# Reading an antibody interface, substitution by substitution

The target is a bacterial gamma-butyrobetaine hydroxylase-like N-terminal domain-containing protein: MDHFPTKISANRTNRILTIEWDDGHVSQYPFGLLRAACPCASCRGGHEYMRSEPDEEVFEVNLPESPATRMKKLEAVGSYAITIEWEDGHHFGIFNWHYLRKLCPCEICRPSK

The starting binder is an antibody Fv: VH: QITLKESGPTLVKPTQTLTLTCTVSGFSLTKIDVHWIRQPPGKALEWLGVIRLNGKKAYNAAFMSRLTITKDNSKNQVVLTMNNMDPVDTATYYCARGQEYFSWIAYWGQGTLVTVSS VL: DIQMTQSPSSLSASVGDRVTITCKASQDVEEQLAWYQQKPGKAPKLLIYDTLQRHTGVPDRFSGSGYGTDFTFTISSLQPEDIATYFCQQYLNVPYTFGQGTKLEIK

In silico complex, binder last:
């Protein structure tokens, strides 16, 4: 079942992106996780490696504070995604709603093992 | 280009119900939040309420008992209804749109002055 | 409700001056604060959102800073067309309250 956001906000001081979803779920994404999980072709090593779901290993990498994980700009892309521009100039990733929902790091979406 | 335009009566008698319509052009109401804000002459802006892209509403508690906001996505119209008008409700009424999925207000209608007097 | 208090209420400055307006929230609003310009008889125009982000087409002489409860709006070099009233607004919690405004005049 696909879910759609009803509200998106960023706290650039606490470095958290928050998405409220149509099912009432709330996702909170550290900026380091978002940068590690960037779905763009250049971050994935080419067009053929672009994926509809995040790799499990991105959850083990919490990228530190740096220009690469400092959010500069956040924009909606049509009705299906957001794009993030980072302070290091990177802006090619399109995070669609399905990808973002799968990236939610909370205990419900990603139970501890 | 995206526009919002308020329409309705410019003169209302005390105790009557005000109905204002905001017609949105160039954008779907399923993708934006629409706010109603008023400004009494020479005074600060007052936020009245919002109808969200998904149809959920939030009202300023100070007006909640007499304020209703509804929308018709197929007509691209948002309607403000305010009961029991009083001379202190004389103000310019604006509809304004939020940016998709974000809470900040990007664009405002031109406003319509509503005078409440006998 | 979160009260938004602006200082000063009015201000007179010369072309080329640096102008600073402050906005104080009664509760923490994080970075969810916007600045608007309103000219007489016109609707407000968005200048700054999320404390420091310029809206499309807004000149770089307009800037914002702050976090939490204390916010600053700056015009780095005042221009004749900047005569207006300026408002802050928080949008963390409903009602999304506005400051009372700062009227800016050129002397």
């Amino acid at each position: 079942m696909d879910h759609f956001p009803t509200k998106i906000s960023a706290n650039r001081t606490n470095r958290i992106l928050t998405i409220e979803w149509d099912d009432g779920h709330v996702s909170q994404y550290p900026f380091g996780l978002l940068r590690a999980a960037c779905p763009c072709a250049s971050c994935r090593g080419g067009h053929e490696y672009m994926r509809s779901e995040p790799d499990e290993e991105v959850f083990e990498v919490n990228l530190p504070e740096s220009p690469a994980t400092r959010m500069k700009k956040l924009e909606a892309v049509g009705s299906y995604a957001i794009t993030i521009e980072w302070e290091d100039g990177h802006h090619f990733g399109i995070f669609n709603w399905h990808y973002l929902r799968k990236l939610c790091p909370c205990e419900i979406c990603r139970p501890s093992k | 280009q995206i526009t919002l335009k308020e329409s309705g009566p410019t003169l209302v008698k005390p105790t009557q119900t005000l109905t204002l319509t905001c017609t949105v052009s160039g954008f779907s109401l399923t993708k934006i939040d629409v706010h109603w804000i008023r400004q009494p002459p020479g005074k600060a802006l007052e936020w009245l309420g919002v109808i969200r892209l998904n149809g959920k509403k939030a009202y300023n508690a100070a007006f909640m008992s007499r304020l209703t906001i509804t929308k018709d996505n197929s007509k691209n119209q948002v309607v403000l209804t305010m009961n029991n008008m009083d001379p202190v409700d004389t103000a310019t009424y604006y509809c304004a749109r939020g940016q998709e999925y974000f809470s900040w207000i990007a664009y405002w209608g031109q406003g319509t002055l509503v005078t409440v007097s006998s | 409700d979160i009260q938004m208090t602006q200082s000063p209420s009015s201000l007179s400055a010369s072309v080329g001056d640096r102008v600073t307006i402050t906005c104080k929230a009664s509760q923490d609003v994080e970075e969810q604060l916007a600045w608007y310009q309103q000219k007489p008889g016109k609707a407000p125009k968005l200048l700054i959102y999320d404390t420091l982000q310029r809206h499309t087409g807004v000149p770089d002489r307009f800037s914002g800073s702050g976090y939490g409860t204390d916010f600053t709006f700056t015009i780095s070099s005042l221009q004749p067309e900047d005569i207006a009233t300026y408002f802050c607004q928080q949008y963390l919690n409903v009602p999304y309250t506005f400051g009372q405004g700062t009227k800016l005049e050129i002397k």

The site centres on target strands carrying T6 to N11 and K72 to A76, with nearby loops and the helical W97. Binder residues take the prefix H: for the heavy chain or L: for the light, and target residues take none. Numbering runs sequentially along each chain. Every structure and outcome here comes from computation, and none has been measured.

## 1. L:L52D

L:L52, in CDR-L2, has no lasting contact with the target. What happens if it becomes aspartate?

Prediction: The candidate is a far better predicted binder, and the substitution is kept. L:D52 forms a salt bridge with R12, while L:D50 trades its own bridge to R12 for a backbone hydrogen bond. A carboxylate probably suits the neighbourhood of this positive charge better than a hydrophobic leucine.

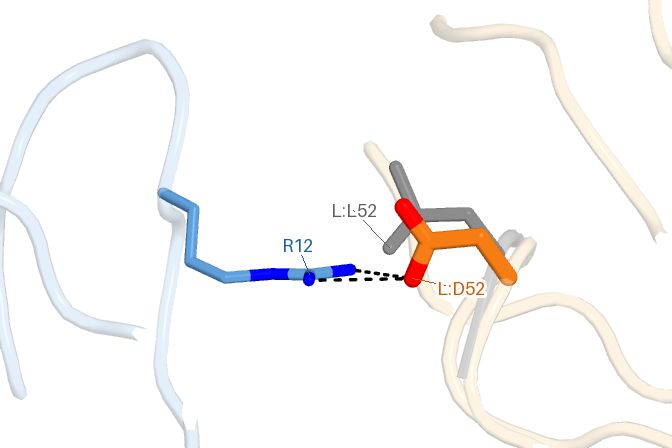
L:L52D beside R12, with the old side chain gray, the new one orange and the target blue. Only one of the repeated predictions is pictured each time, with dashes for its possible hydrogen bonds; only those that persist from model to model count as bonds in the text.

## 2. H:Y101F

H:Y101, in CDR-H3, rests against P5, I8, A76 and W97, pairs backbones with I8, and hydrogen-bonds to the S79 backbone. What does removing its hydroxyl do?

Prediction: It gives a poorer predicted binder, so tyrosine stays. Phenylalanine keeps the packing and backbone pairing, and touches S79 without bonding to it. That missing hydrogen bond is the likely cost.

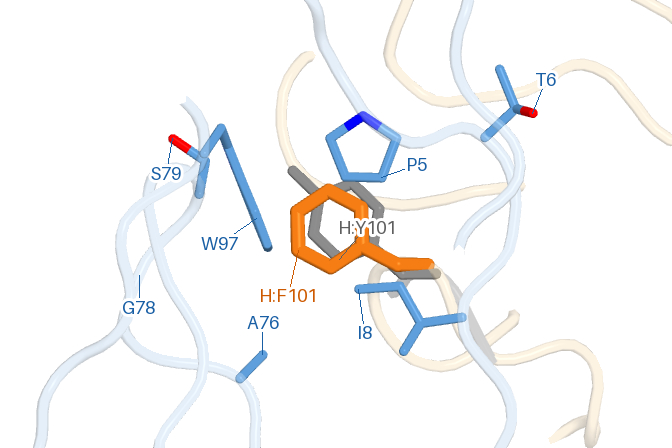
H:Y101F among P5, I8, A76, S79 and W97.

## 3. L:Q32K and L:Q53Y

In the best design so far, L:Q32 only grazes S9, and L:Q53 brushes R12 and K72. How do lysine and tyrosine fare in their places?

Prediction: Together they make a better predicted binder, and both carry forward. L:K32 hydrogen-bonds to S9 and the A10 backbone. L:Y53 lies against R12 and K72, bonding to R12 and the K72 backbone. Both seem to turn glancing contacts into defined ones, though their contributions cannot be separated.

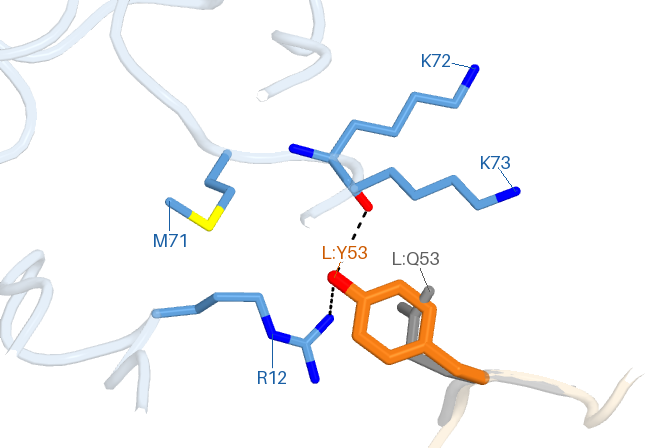
L:Q53Y with R12, M71, K72 and K73.

## 4. H:E100L and H:Y101F

H:E100 makes no consistent contact, while H:Y101 sits among P5, I8, A76 and W97 and bonds to S79. What if both become more hydrophobic?

Prediction: This is a far poorer predicted binder than the best design so far. H:L100 meets S79, H:F101 adds packing with F4 and S79, and H:K31 gains a hydrogen bond to S79, but the tyrosine's bond is gone. Extra contacts need not help. Since H:Y101F alone costs less in candidate 2, replacing the glutamate may add a penalty.

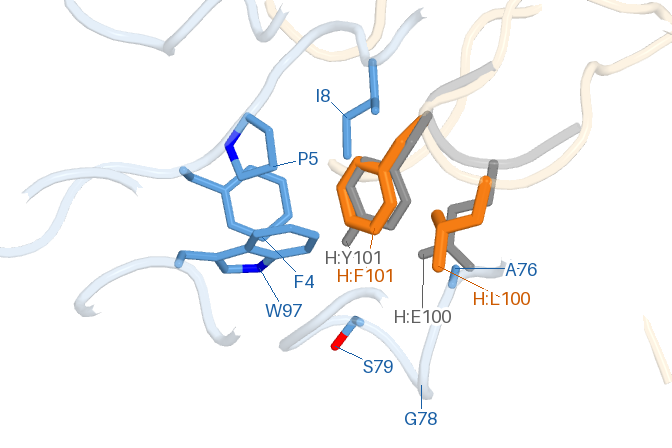
H:E100L and H:Y101F near F4, P5, I8, S79 and W97.

## 5. H:S103Y and L:E30Y

H:S103 lightly touches K7, and L:E30 hydrogen-bonds to N11. What does a tyrosine at each position do?

Prediction: A much poorer predicted binder results, and neither is kept. The antibody cannot be placed reliably on the target, so contacts offer no explanation. Crowding by either ring, or loss of the N11 bond, is possible.

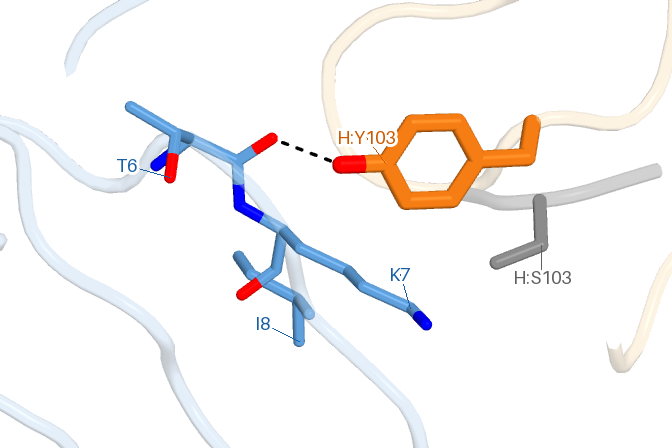
H:S103Y with T6, K7 and I8.

## 6. H:G98N

H:G98, in CDR-H3, has no stable contact with the target. Does giving it an asparagine side chain matter?

Prediction: The candidate is a better predicted binder and becomes the best design so far. H:N98 makes no stable contact either, but H:R52 gains a salt bridge with E20. Asparagine is less flexible than glycine and may act through loop shape, although the contacts do not establish a cause.

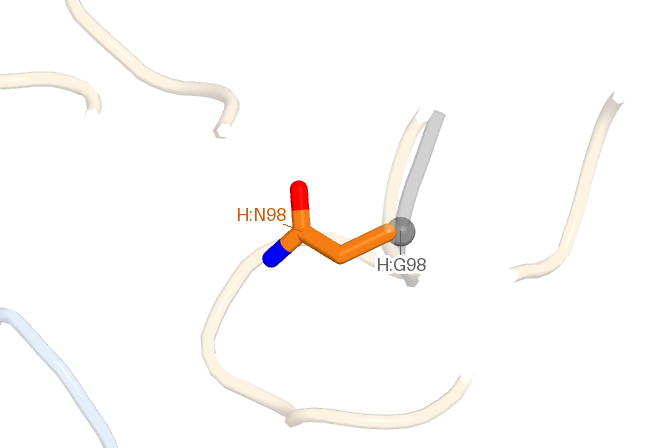
H:G98N, with no target residue near enough to draw.

## 7. H:F102L

H:F102 lies against the hydrophobic side chains of I8 and L74. How does leucine compare there?

Prediction: It makes a far poorer predicted binder. H:L102 reaches I8 but misses L74, H:Y101 loses its A76 packing and S79 bond, and the E20 bridge disappears. New contacts from H:K31 to S79 and H:N54 to T6 do not compensate. The larger ring probably spans the patch and helps seat the neighbouring tyrosine.

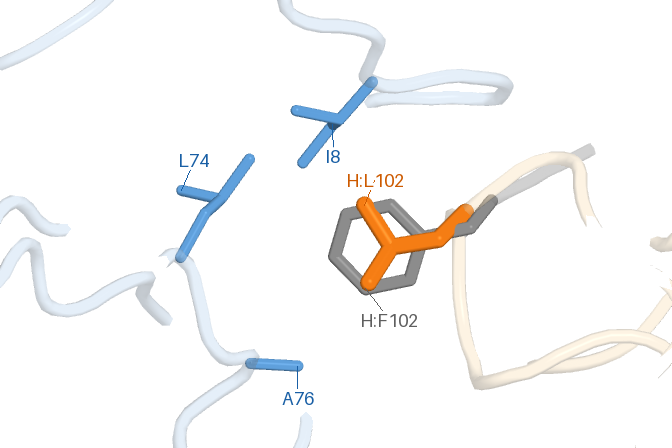
H:F102L beside I8, L74 and A76.

## 8. H:L53F and L:Y53H

H:L53 touches T6, while L:Y53 both packs and hydrogen-bonds with R12 and K72. What follows when they become phenylalanine and histidine?

Prediction: The pair gives a far poorer predicted binder and is set aside. H:F53 still touches T6. L:H53 keeps only the bond to the K72 backbone, perhaps because its shorter side chain cannot reach R12. This candidate alone cannot divide the blame.

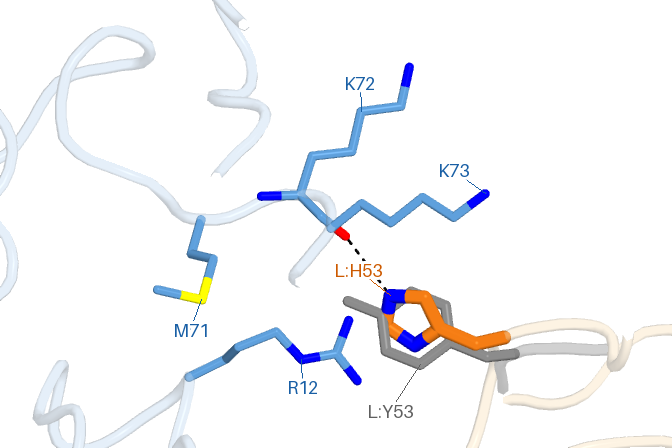
L:Y53H with R12, M71, K72 and K73.

## 9. H:L53M

What if H:L53, resting on T6, becomes an unbranched methionine?

Prediction: The candidate is a comparable predicted binder, and leucine stays. Methionine also rests on T6, suggesting that either side chain serves. The bridge between H:R52 and E20 is lost without evident cost, so it is a doubtful explanation for the gain in candidate 6.

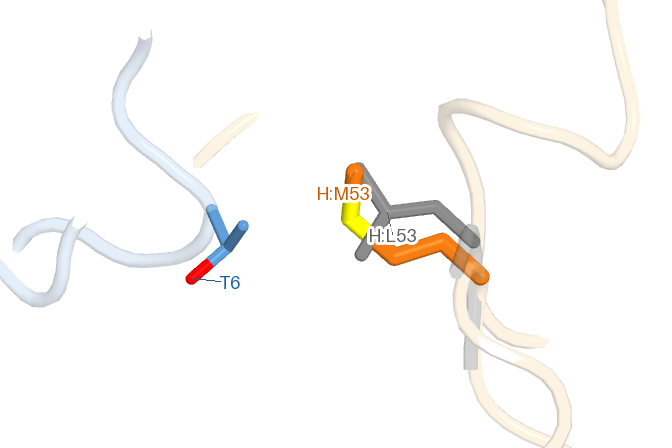
H:L53M next to T6.

## 10. H:L53F

And if that same leucine against T6 becomes phenylalanine, with nothing else changed?

Prediction: Now the result is a poorer predicted binder. As with methionine, T6 contact remains and the E20 bridge goes, so contacts do not explain the difference. A rigid ring may fit less easily. The steeper fall in candidate 8 suggests that L:Y53H carries its own cost.

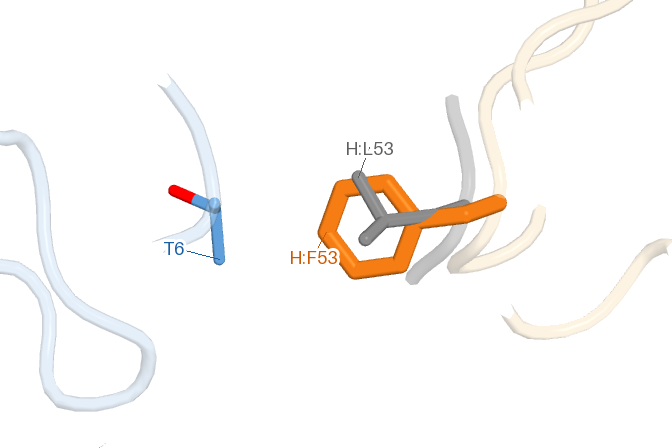
H:L53F next to T6.

## 11. H:Y101D and L:Y49E

H:Y101 nestles among P5, I8, A76 and W97, and the framework residue L:Y49 skims K73. How does the design respond to an acid at each position?

Prediction: It becomes a much poorer predicted binder, with no dependable bound arrangement to inspect. Putting a charge into a hydrophobic patch is a plausible cause, but neither substitution is tested alone.

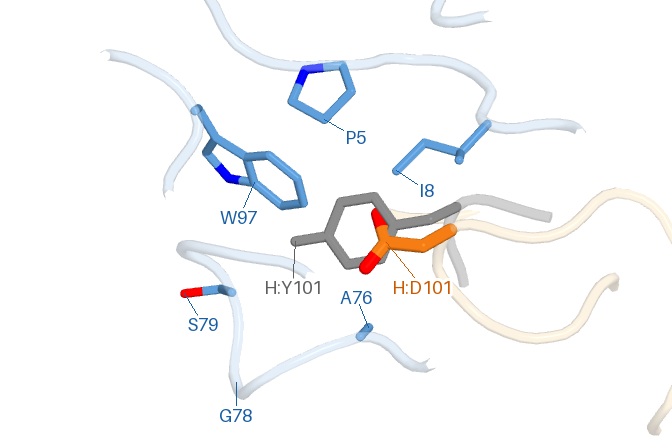
H:Y101D laid onto the earlier design's pose, near P5, I8, A76, S79 and W97.

## 12. L:E31Y

L:E31, in CDR-L1, lies against N11 and R12, holding R12 by a salt bridge and a hydrogen bond to its backbone. What does tyrosine do here?

Prediction: Tyrosine yields a far poorer predicted binder. It merely rests on R12. L:D50 bridges to R12 instead, L:Y53 bonds to the K73 backbone, and L:Y67 switches its bond from N11 to T13. The heavy chain loses its E20 bridge and S79 bond. Glutamate's polar grip therefore seems to help position the wider interface.

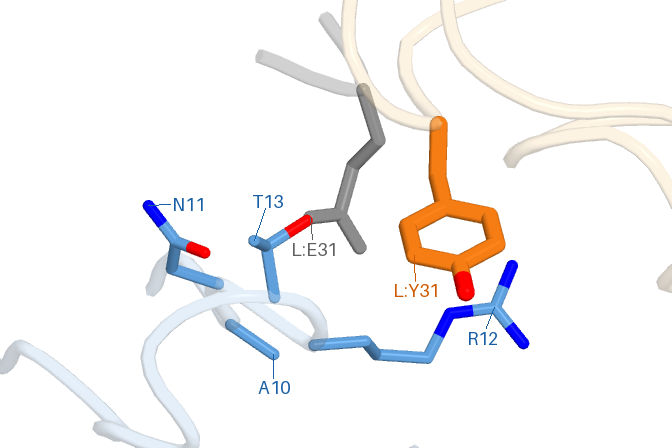
L:E31Y with A10, N11, R12 and T13.

## 13. H:S103W and L:E31Y

Suppose tyrosine again replaces L:E31, the partner of N11 and R12, while H:S103, just brushing K7, becomes tryptophan. What is the combined effect?

Prediction: This too is a far poorer predicted binder. H:W103 packs against K7, H:D33 gains a salt bridge to K7, and L:Y67 bonds to T13. However, the glutamate's bonds to R12 vanish, as do the E20 bridge, the S79 bond and the bond from L:E30 to N11. The gains around K7 apparently cannot offset L:E31Y.

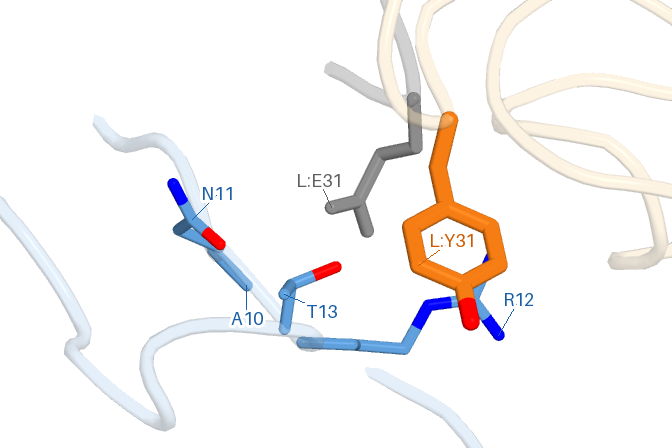
L:E31Y in the double substitution, with A10, N11, R12 and T13.

## 14. H:F102Q

H:F102 covers I8 and L74. What happens with glutamine in its place?

Prediction: The candidate is a much poorer predicted binder, and its position on the target is uncertain. Taken with the leucine result, this suggests that the patch favors a side chain that is both large and nonpolar.

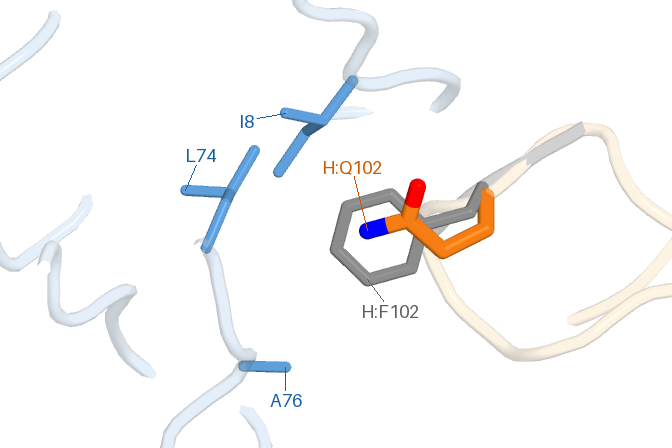
H:F102Q laid onto the earlier design's pose, beside I8, L74 and A76.

## 15. H:Y101H and L:K32R

H:Y101 contacts P5, I8, A76, S79 and W97, and L:K32 bonds to S9 and A10. What comes of exchanging ring for ring and base for base?

Prediction: The exchange produces a far poorer predicted binder. H:H101 gains a bond to the P5 backbone but loses A76 and S79. L:R32 keeps A10 and loses S9, and the E20 bridge goes too. Exact reach and shape may matter at either position.

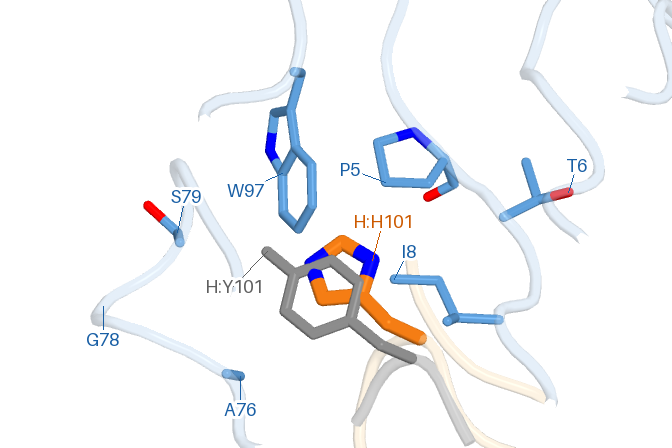
H:Y101H among P5, I8, A76, S79 and W97.

## 16. H:R52S

H:R52, in CDR-H2, hydrogen-bonds to the T6 backbone and bridges to E20. How does serine fare?

Prediction: Serine leaves a much poorer predicted binder. It makes no sustained target contact, probably because it is too short. Since candidate 9 tolerates losing the E20 bridge, the T6 bond may be the more important loss.

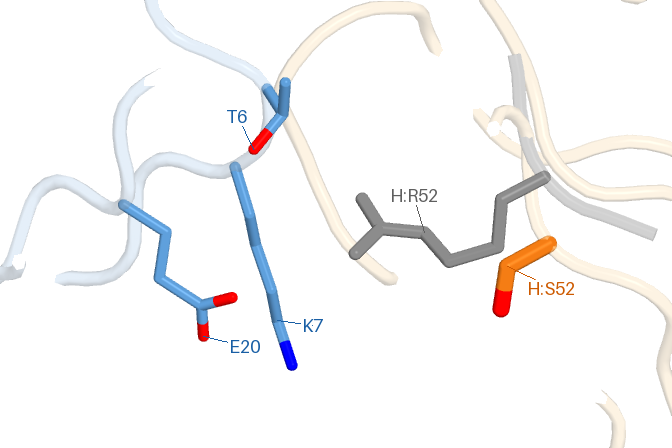
H:R52S with T6, K7 and E20.

## What this target wants from a binder

The best design overall is candidate 6, carrying L:L52D, L:Q32K, L:Q53Y and H:G98N. It is a far better predicted binder than the start, with a confidently modelled interface.

Its sequence is: VH: QITLKESGPTLVKPTQTLTLTCTVSGFSLTKIDVHWIRQPPGKALEWLGVIRLNGKKAYNAAFMSRLTITKDNSKNQVVLTMNNMDPVDTATYYCARNQEYFSWIAYWGQGTLVTVSS VL: DIQMTQSPSSLSASVGDRVTITCKASQDVEEKLAWYQQKPGKAPKLLIYDTDYRHTGVPDRFSGSGYGTDFTFTISSLQPEDIATYFCQQYLNVPYTFGQGTKLEIK

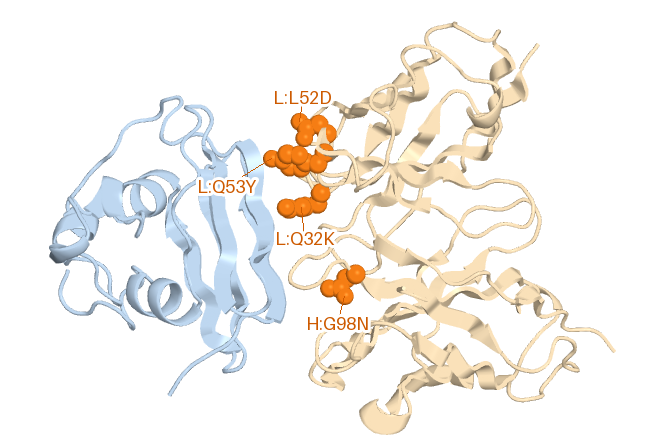
The final complex, with the target pale blue, the binder pale orange and side chains that differ from the start as orange spheres.

On the light chain, the predictions favor surrounding R12 with acids at L:31 and L:52 and a tyrosine at L:53. Polar partners line the adjoining stretch: L:K32 bonds to S9 and A10, and L:E30 and L:Y67 bond to N11, though none of these is tested alone.

On the heavy chain, they favor aromatic rings over the hydrophobic patch: tyrosine at H:101, which also reaches the S79 backbone, and phenylalanine at H:102, spanning I8 and L74. Beside T6 they prefer arginine at H:52 and leucine or methionine at H:53. Asparagine at H:98 seems to help indirectly.

The predictions argue against shrinking those aromatic residues, shortening H:R52, or placing a ring at H:53 or L:31. Large rings at H:103 also fare badly, though only tested alongside other substitutions. Added contacts are not enough when they come at the expense of the hold on R12 or the fit of H:Y101 and H:F102.